The site on uridine kinase from Flaviflexus posed a mixed chemical problem. An exposed strand edge offered backbone hydrogen bonds, while beside it lay a hydrophobic groove with charged residues at its rim. An 89-residue minibinder had to satisfy both surfaces at once. Every structure and binding outcome here came from computation, and none from measurement.

Target sequence: MKRTLANRIADLAPRPAIVTIDGLSGAGKTFLGEALVRELAAGGLHSLLLEVELWAHGWSDLTGAVDRVRRVVADLQEGSATTRTWNWWTESEEPPIVLHPRPVIIVVGCGAGQIPSHLSIWIDADEELRASRVSARDPYDWSEHWDEWARQEQRLLTQWDARAQADVRLTASPSGDLTASCEKSLGE

Starting binder sequence: MRQEIELEVNFSKVRDFEAFLEEFRADMDTLRRHLKDRGFSDLEVEIVPDEEDPNKLTVYFSVSADEEDIDDLFLAILQFLFAILLRRR

Folding the sequences together gives this model.
């Protein structure tokens, strides 16, 4: 590719450009969002990454997190936003912070697709891969809360099918039958 | 291992559909060449318009890749689409 990501979106209107990356836990959303931030910065275009779960007040509050981030994004489109993230370690709100708009705002996390955006992306991955990624990534055991969080993920999709409504959907899967497909093709 | 990546794109927000589609096909060809140069030499790409929604298309990528390559492939695809889709908004 001859052009940087920043160069490709230099004529964006409106600003800030709102991008959402949604998908079930373990689908790779945060990794992808962080990689996009780095690509934009390498091209000289600053972005703000908002991770939805940082606004969840515990394991039963995913809907609340989505509502809070929706307000943060709305405020950033008007200027600055004052907000408080959640410290999952101490189980309490952090002191208020002021977030300033950047040319690009990337919202990642389950439920991000509920938030109005200029570009909505859904990342699909199979359940076994998602579970493996969460297990390998997390330094402490989330297993007691996994089912409760997953129920909220599904509840959000029932309220608004962010997967079906996304502007872009990416899915990867192993092709287990490539050899069989080739044999069928040759046989014809 | 052979991997299949399915990319669905909704371009209902695009004002000039034929110009967009022509640019999109050219850009996919550029991406295809880029990925082949990076060592994904058996990459196959098929662009299939949606039979029910004229504003949607699906791109199928078929390639030999490890699981760790999947994130790189997604990033390459998104970097590319990011510019196209946001520019048309």
């Amino acid at each position: 590719m001859k052009r940087t990501l920043a160069n490709r979106i230099a004529d964006l209107a409106p600003r800030p450009a709102i991008v959402t990356i949604d998908g079930l836990s373990g689908a790779g959303k945060t990794f992808l969002g962080e990689a996009l931030v780095r690509e934009l910065a390498a091209g000289g275009l600053h972005s703000l990454l908002l991770e939805v779960e940082l606004w969840a007040h515990g394991w039963s509050d995913l809907t609340g997190a989505v509502d809070r981030v929706r307000r943060v994004v709305a405020d950033l489109q008007e200027g600055s936003a004052t907000t408080r993230t959640w410290n999952w370690w101490t189980e309490s709100e952090e002191p208020p912070i002021v977030l300033h708009p950047r040319p690009v705002i990337i919202v990642v996390g389950c439920g991000a697709g509920q938030i109005p955006s200029h570009l909505s992306i859904w990342i699909d991955a199979d359940e076994e891969l998602r579970a493996s990624r969460v297990s390998a990534r997390d330094p402490y055991d989330w297993s007691e809360h996994w089912d409760e969080w997953a129920r909220q993920e599904q509840r959000l999709l029932t309220q608004w099918d962010a997967r079906a409504q996304a502007d872009v959907r990416l899915t990867a899967s192993p092709s287990g039958d490539l050899t069989a497909s080739c044999e069928k093709s040759l046989g014809e | 291992m052979r991997q299949e990546i399915e990319l669905e794109v909704n371009f209902s927000k695009v004002r000039d559909f034929e110009a967009f589609l022509e640019e999109f096909r050219a850009d996919m060809d550029t991406l295809r060449r880029h990925l082949k140069d990076r060592g994904f030499s058996d990459l196959e790409v098929e662009i299939v318009p949606d039979e029910e929604d004229p504003n949607k298309l699906t791109v199928y990528f078929s390639v030999s890749a490890d699981e760790e390559d999947i994130d790189d492939l997604f990033l390459a695809i998104l970097q590319f689409l990011f510019a196209i889709l946001l520019r048309r908004r």

The binder's first strand paired with the target's edge between D167 and S175. Its second helix lay in the groove, presenting F74, L75, L78, F82 and L86. This was the initial working design, and each mutant was built from and compared with the working design of the time.

F82L/A83I lowered predicted affinity. Both positions sat on the binder's second helix. F82 had reached the target's L5, I9, V19 and L119, whereas leucine kept only L119 and added L36. Isoleucine at 83 added the target's L5 to alanine's contacts with R8 and I9. Farther away, the salt bridge from binder D71 to target R133 disappeared. This pair alone could not show which edit was responsible.

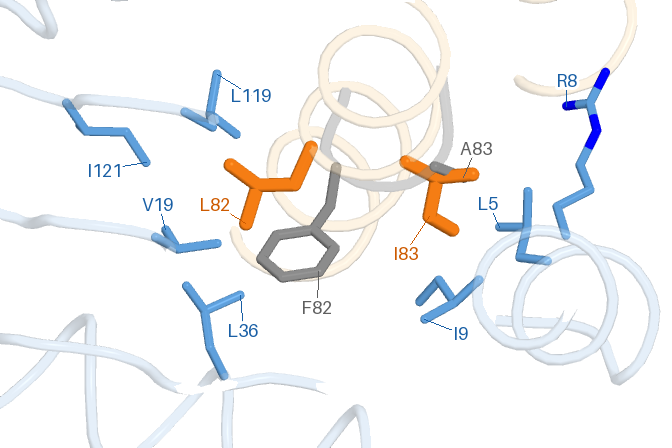
F82L/A83I near target L5, R8, I9, V19, L36 and L119, with old side chains in gray, new ones in orange and target residues in blue. Each close-up shows one of several predicted models, with close polar atoms joined by dashes; the text counts only contacts that most of the models share.

With E6K, predicted affinity rose. This first-strand position made the same backbone hydrogen bond to target T171 before and after the charge reversal. Binder F82 and L86 gained target L36 and V19, respectively, while binder L75 lost target L32. The lysine itself formed no new contact that would explain the gain. E6K was carried into the working design.

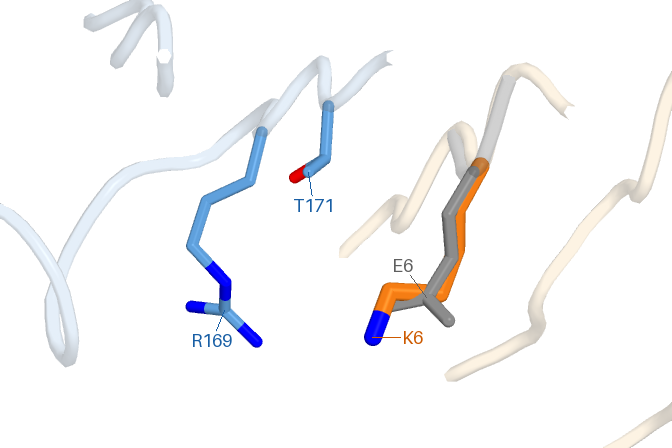
E6K beside target R169 and T171.

Predicted affinity fell for F74M. The phenylalanine on the second helix had spanned the target's L32, I123, L170, T171 and A172, but methionine retained only L170. A broad, rigid ring probably filled this space beside the strand edge better than a narrow, flexible chain.

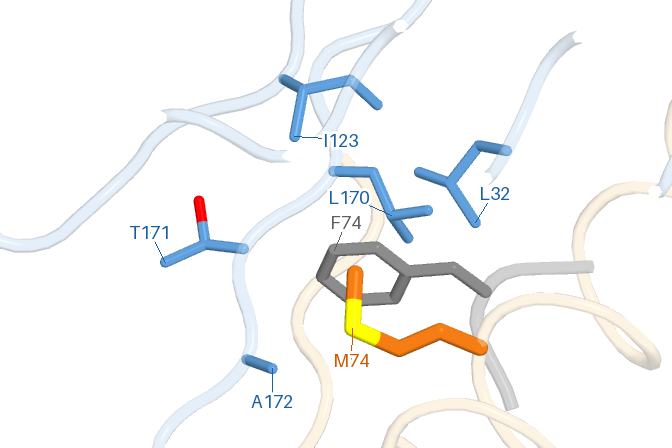
F74M among target L32, I123, L170, T171 and A172.

N10Q brought a steep fall in predicted affinity. The asparagine had rested against target D167 and made a backbone hydrogen bond to it, closing one end of the strand pairing. The mutant was modelled in a different pose, with glutamine against target T90. The longer side chain may have fitted poorly at the original site, though the contacts did not show why one methylene mattered so much.

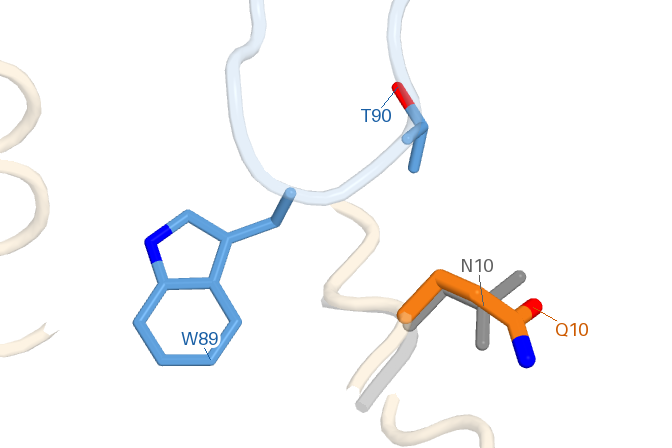
N10Q with target W89 and T90, the old binder superimposed on the new pose.

For F74Q, predicted affinity dropped sharply. Like methionine, glutamine kept only target L170 from the ring's contacts, and binder I70 also lost target A172. The larger penalty suggested that placing a polar amide among hydrophobic side chains added to the cost of removing the ring.

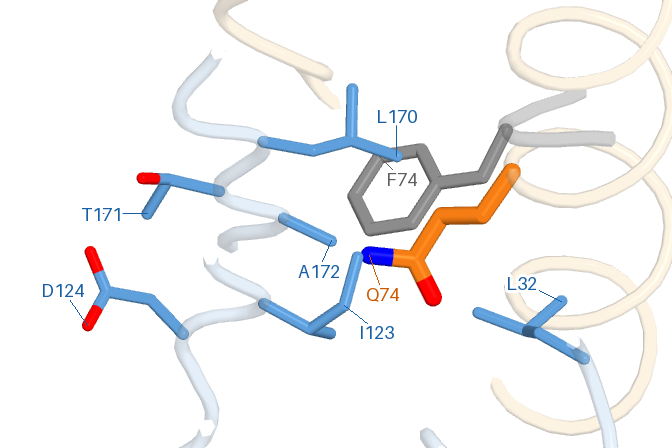
F74Q with target L32, I123, L170, T171 and A172.

L78M also sent predicted affinity far down. The leucine, in the middle of the binder's second helix, had sat against target I121 and L170. The mutant could not be placed reliably, so its contacts were unknown. Leucine's branched shape may have mattered here, since methionine is also hydrophobic and similar in size.

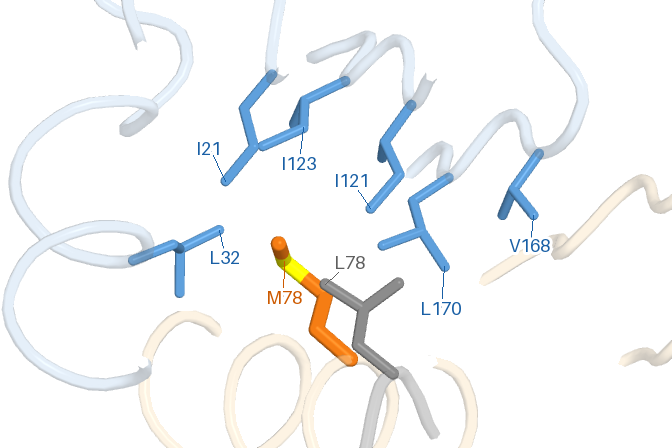
L78M near target L32, I121, I123, V168 and L170.

R89G reduced predicted affinity. The binder's terminal arginine had leaned on target H118, while glycine only grazed target N7 in a displaced pose. Salt bridges from binder K13 to target D167 and from binder D27 to target R8 were lost. The long side chain may have helped hold this end of the helix in place.

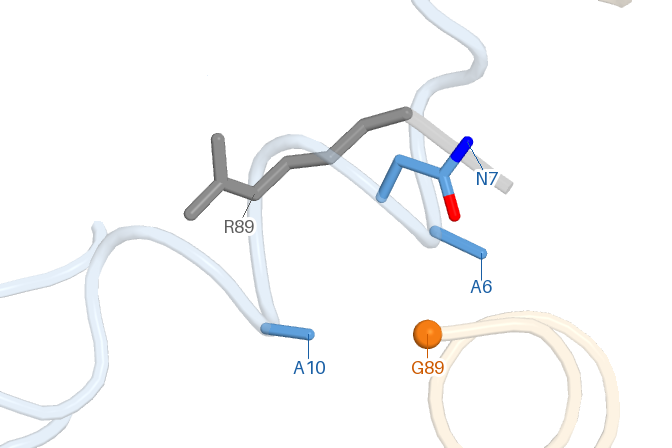
R89G with target A6, N7 and A10, the old binder overlaid on the new pose.

Predicted affinity fell heavily with E4V/L75F. On the binder's strand, valine preserved the backbone hydrogen bond to target S173. On its helix, L75 had touched target A35 and L36, whereas phenylalanine met L32, A35 and E39. Binder F74 lost target L32, and binder I77 lost target L170. The larger ring may have disturbed the helix's seating, but neither edit was isolated.

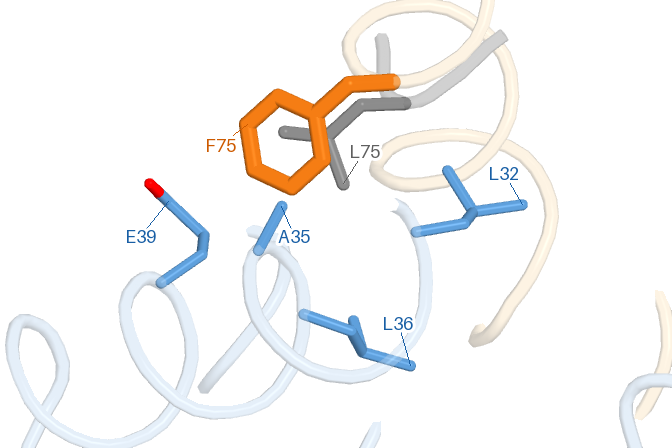
L75F against target L32, A35, L36 and E39.

K6P caused a large drop in predicted affinity. The backbone hydrogen bond to target T171 vanished, proline found no lasting partner, and the binder adopted another pose. Proline lacks a backbone NH and bends strands, which probably broke a pairing that both glutamate and lysine had supported.

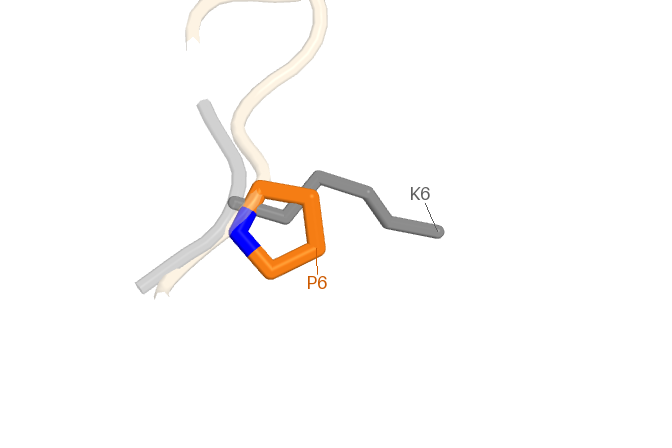
K6P with the old binder superimposed on the new pose and no target residue near enough to draw.

Under E4V/F74M, predicted affinity declined. Valine kept the bond to target S173 and added contacts with S175 and L178. Methionine reached target L32, I123 and L170 but missed the ring's other partners, T171 and A172. Since F74M alone had also lowered predicted affinity, it was the likelier cause.

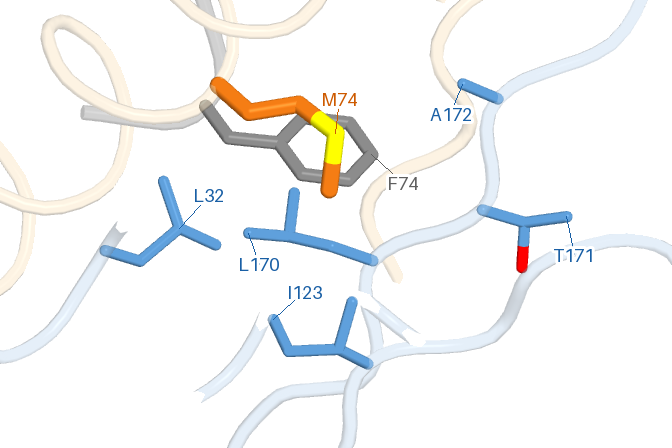
F74M with target L32, I123, L170, T171 and A172.

F80L/L85I, both on the second helix, lowered predicted affinity. F80 had made a backbone hydrogen bond to target R8, while leucine instead touched target M1. L85 had rested on target L119, while isoleucine merely brushed V168. The binder's salt bridges from K13 to target D167 and from D27 to target R8 also broke. The end of the helix seemed less well seated, through either edit or both.

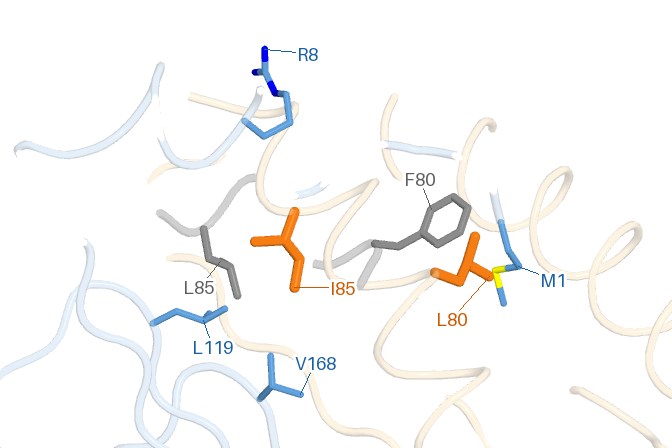
F80L/L85I near target M1, R8, L119 and V168.

Predicted affinity plunged for I5M/L86F, and no dependable complex emerged. On the binder's strand, I5 had only skimmed target L170, T171 and A172. Near the end of its helix, L86 had nestled among target L12, A17, V19, H118 and L119. A ring may have been too large for that enclosed spot, although I5M could also have contributed.

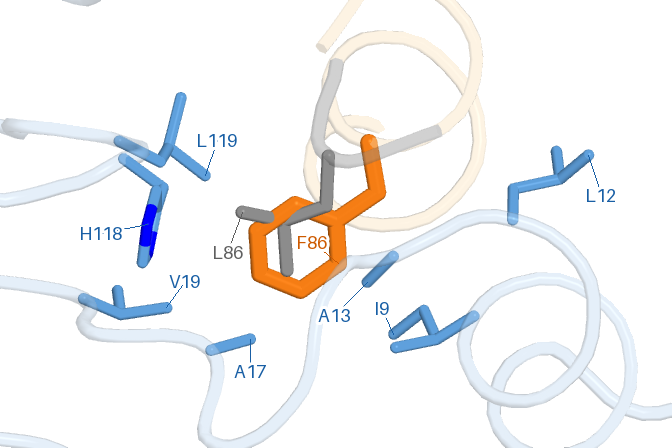
L86F among target L12, A17, V19, H118 and L119.

Q3L/E4V raised predicted affinity. Binder Q3 had lightly touched target S173, P174 and S175, and leucine only brushed S173. Valine kept the backbone bond to S173 and added target S175 and L178. Elsewhere, binder I5 gained target A172, binder E67 gained target L129, and binder E23 formed a salt bridge with target R8. Valine favors strands and suits a neighboring leucine, so it plausibly helped. However, it was never tried alone, and its earlier pairings had lowered predicted affinity. Both edits joined E6K in the working design.

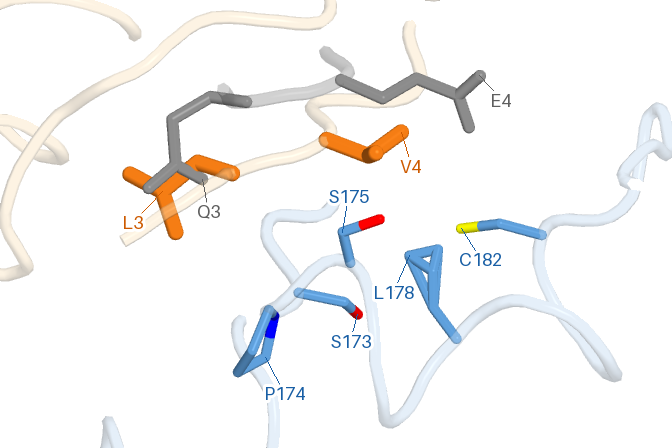
Q3L/E4V beside target S173, P174, S175 and L178.

F82L on its own left predicted affinity about level. Leucine kept the ring's contacts with target L5, V19 and L119, giving up L36, so this part of the groove apparently accepted either hydrophobic side chain. That cast suspicion on A83I in the first mutant, although the background had since changed. The working design kept F82.

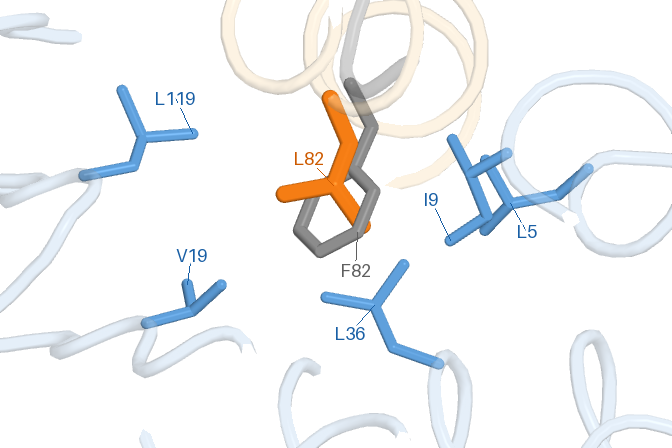
F82L with target L5, I9, V19, L36 and L119.

With L75F/A83K, predicted affinity went down. Phenylalanine kept leucine's contacts with target L32 and A35 but exchanged F31 and L36 for E39. Binder A83 had sat against target R8, whereas lysine held no consistent contact. Binder E23 and D27 both lost their salt bridges to that arginine. Either edit could have been costly.

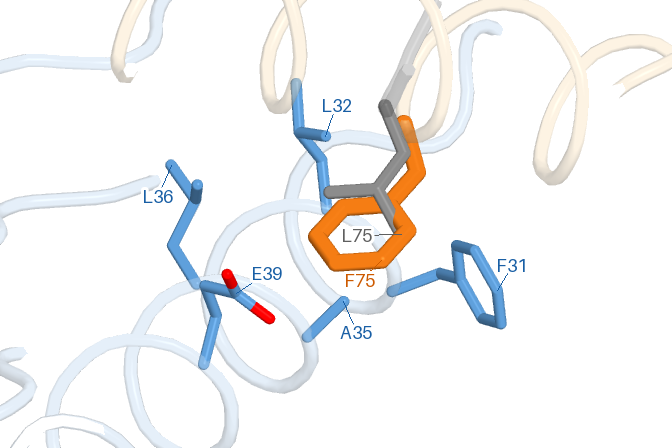
L75F near target F31, L32, A35, L36 and E39.

A83K alone was enough to lower predicted affinity. The binder moved, the lysine only grazed target E39, and both salt bridges to target R8 again disappeared. Bulk and positive charge probably suited the arginine's surroundings poorly. Together with the isoleucine mutant, this suggested that position 83 had little spare room.

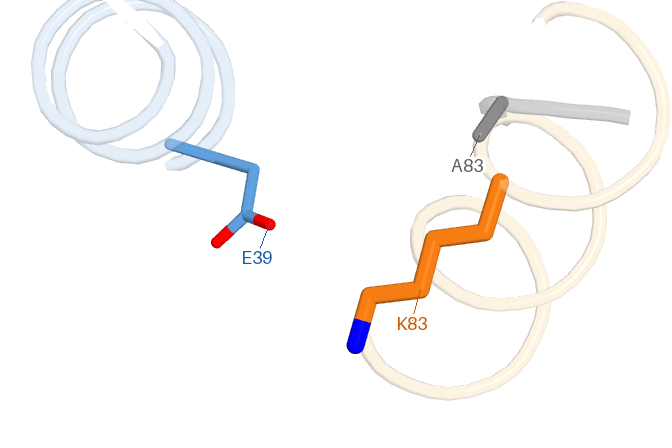
A83K with target E39, the old binder overlaid on the new pose.

L7V made little difference to predicted affinity. Both side chains on the binder's strand touched target L170, so the shorter valine appeared sufficient. Binder E23 lost its salt bridge to target R8, and binder F80 traded a hydrogen bond to that arginine for packing against it. The edit was not kept.

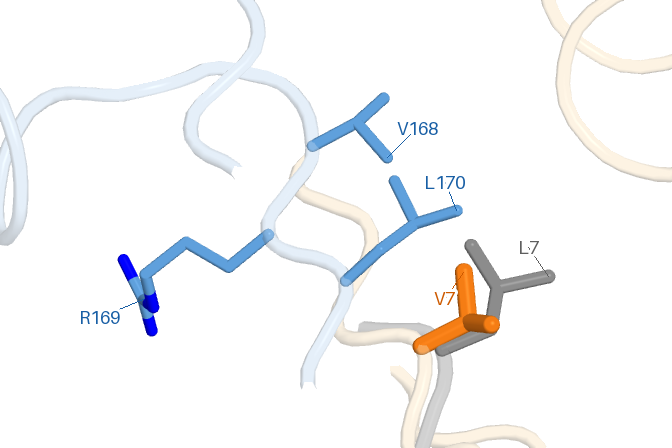
L7V beside target V168, R169 and L170.

The best design overall carried Q3L/E4V/E6K. Its predicted affinity was far above that of the start, and its interface was modelled with confidence.

Final binder sequence: MRLVIKLEVNFSKVRDFEAFLEEFRADMDTLRRHLKDRGFSDLEVEIVPDEEDPNKLTVYFSVSADEEDIDDLFLAILQFLFAILLRRR

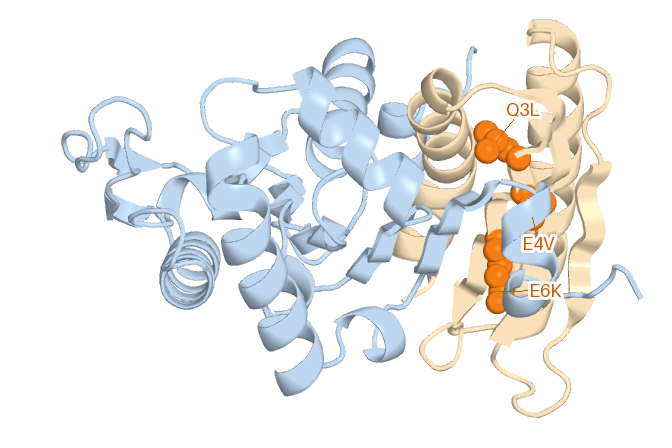
The whole final complex, with the target in pale blue, the binder in pale orange and side chains that differ from the start as orange spheres.

For this target, the predictions favored an unbroken binder strand, with backbone bonds from positions 2, 4, 6, 8 and 10 to target S175, S173, T171, R169 and D167. They preferred lysine at 6, asparagine at 10, and leucine at 3 together with valine at 4, the valine lying against target L178. Leucine or valine served at 7.

On the binder's helix, they favored an aromatic ring at 74 beside target I123 and L170, leucine at 78, and phenylalanine or leucine at 82. Paired edits gave weaker support for keeping leucines at 75, 85 and 86. At the rim, the best model had a small residue at 83, acidic residues at 23 and 27 facing target R8, and arginine at 89 against target H118. The predictions argued against proline in the paired strand, glutamine at 10, flexible or polar replacements at 74, methionine at 78, bulk or positive charge at 83, and removing the side chain at 89.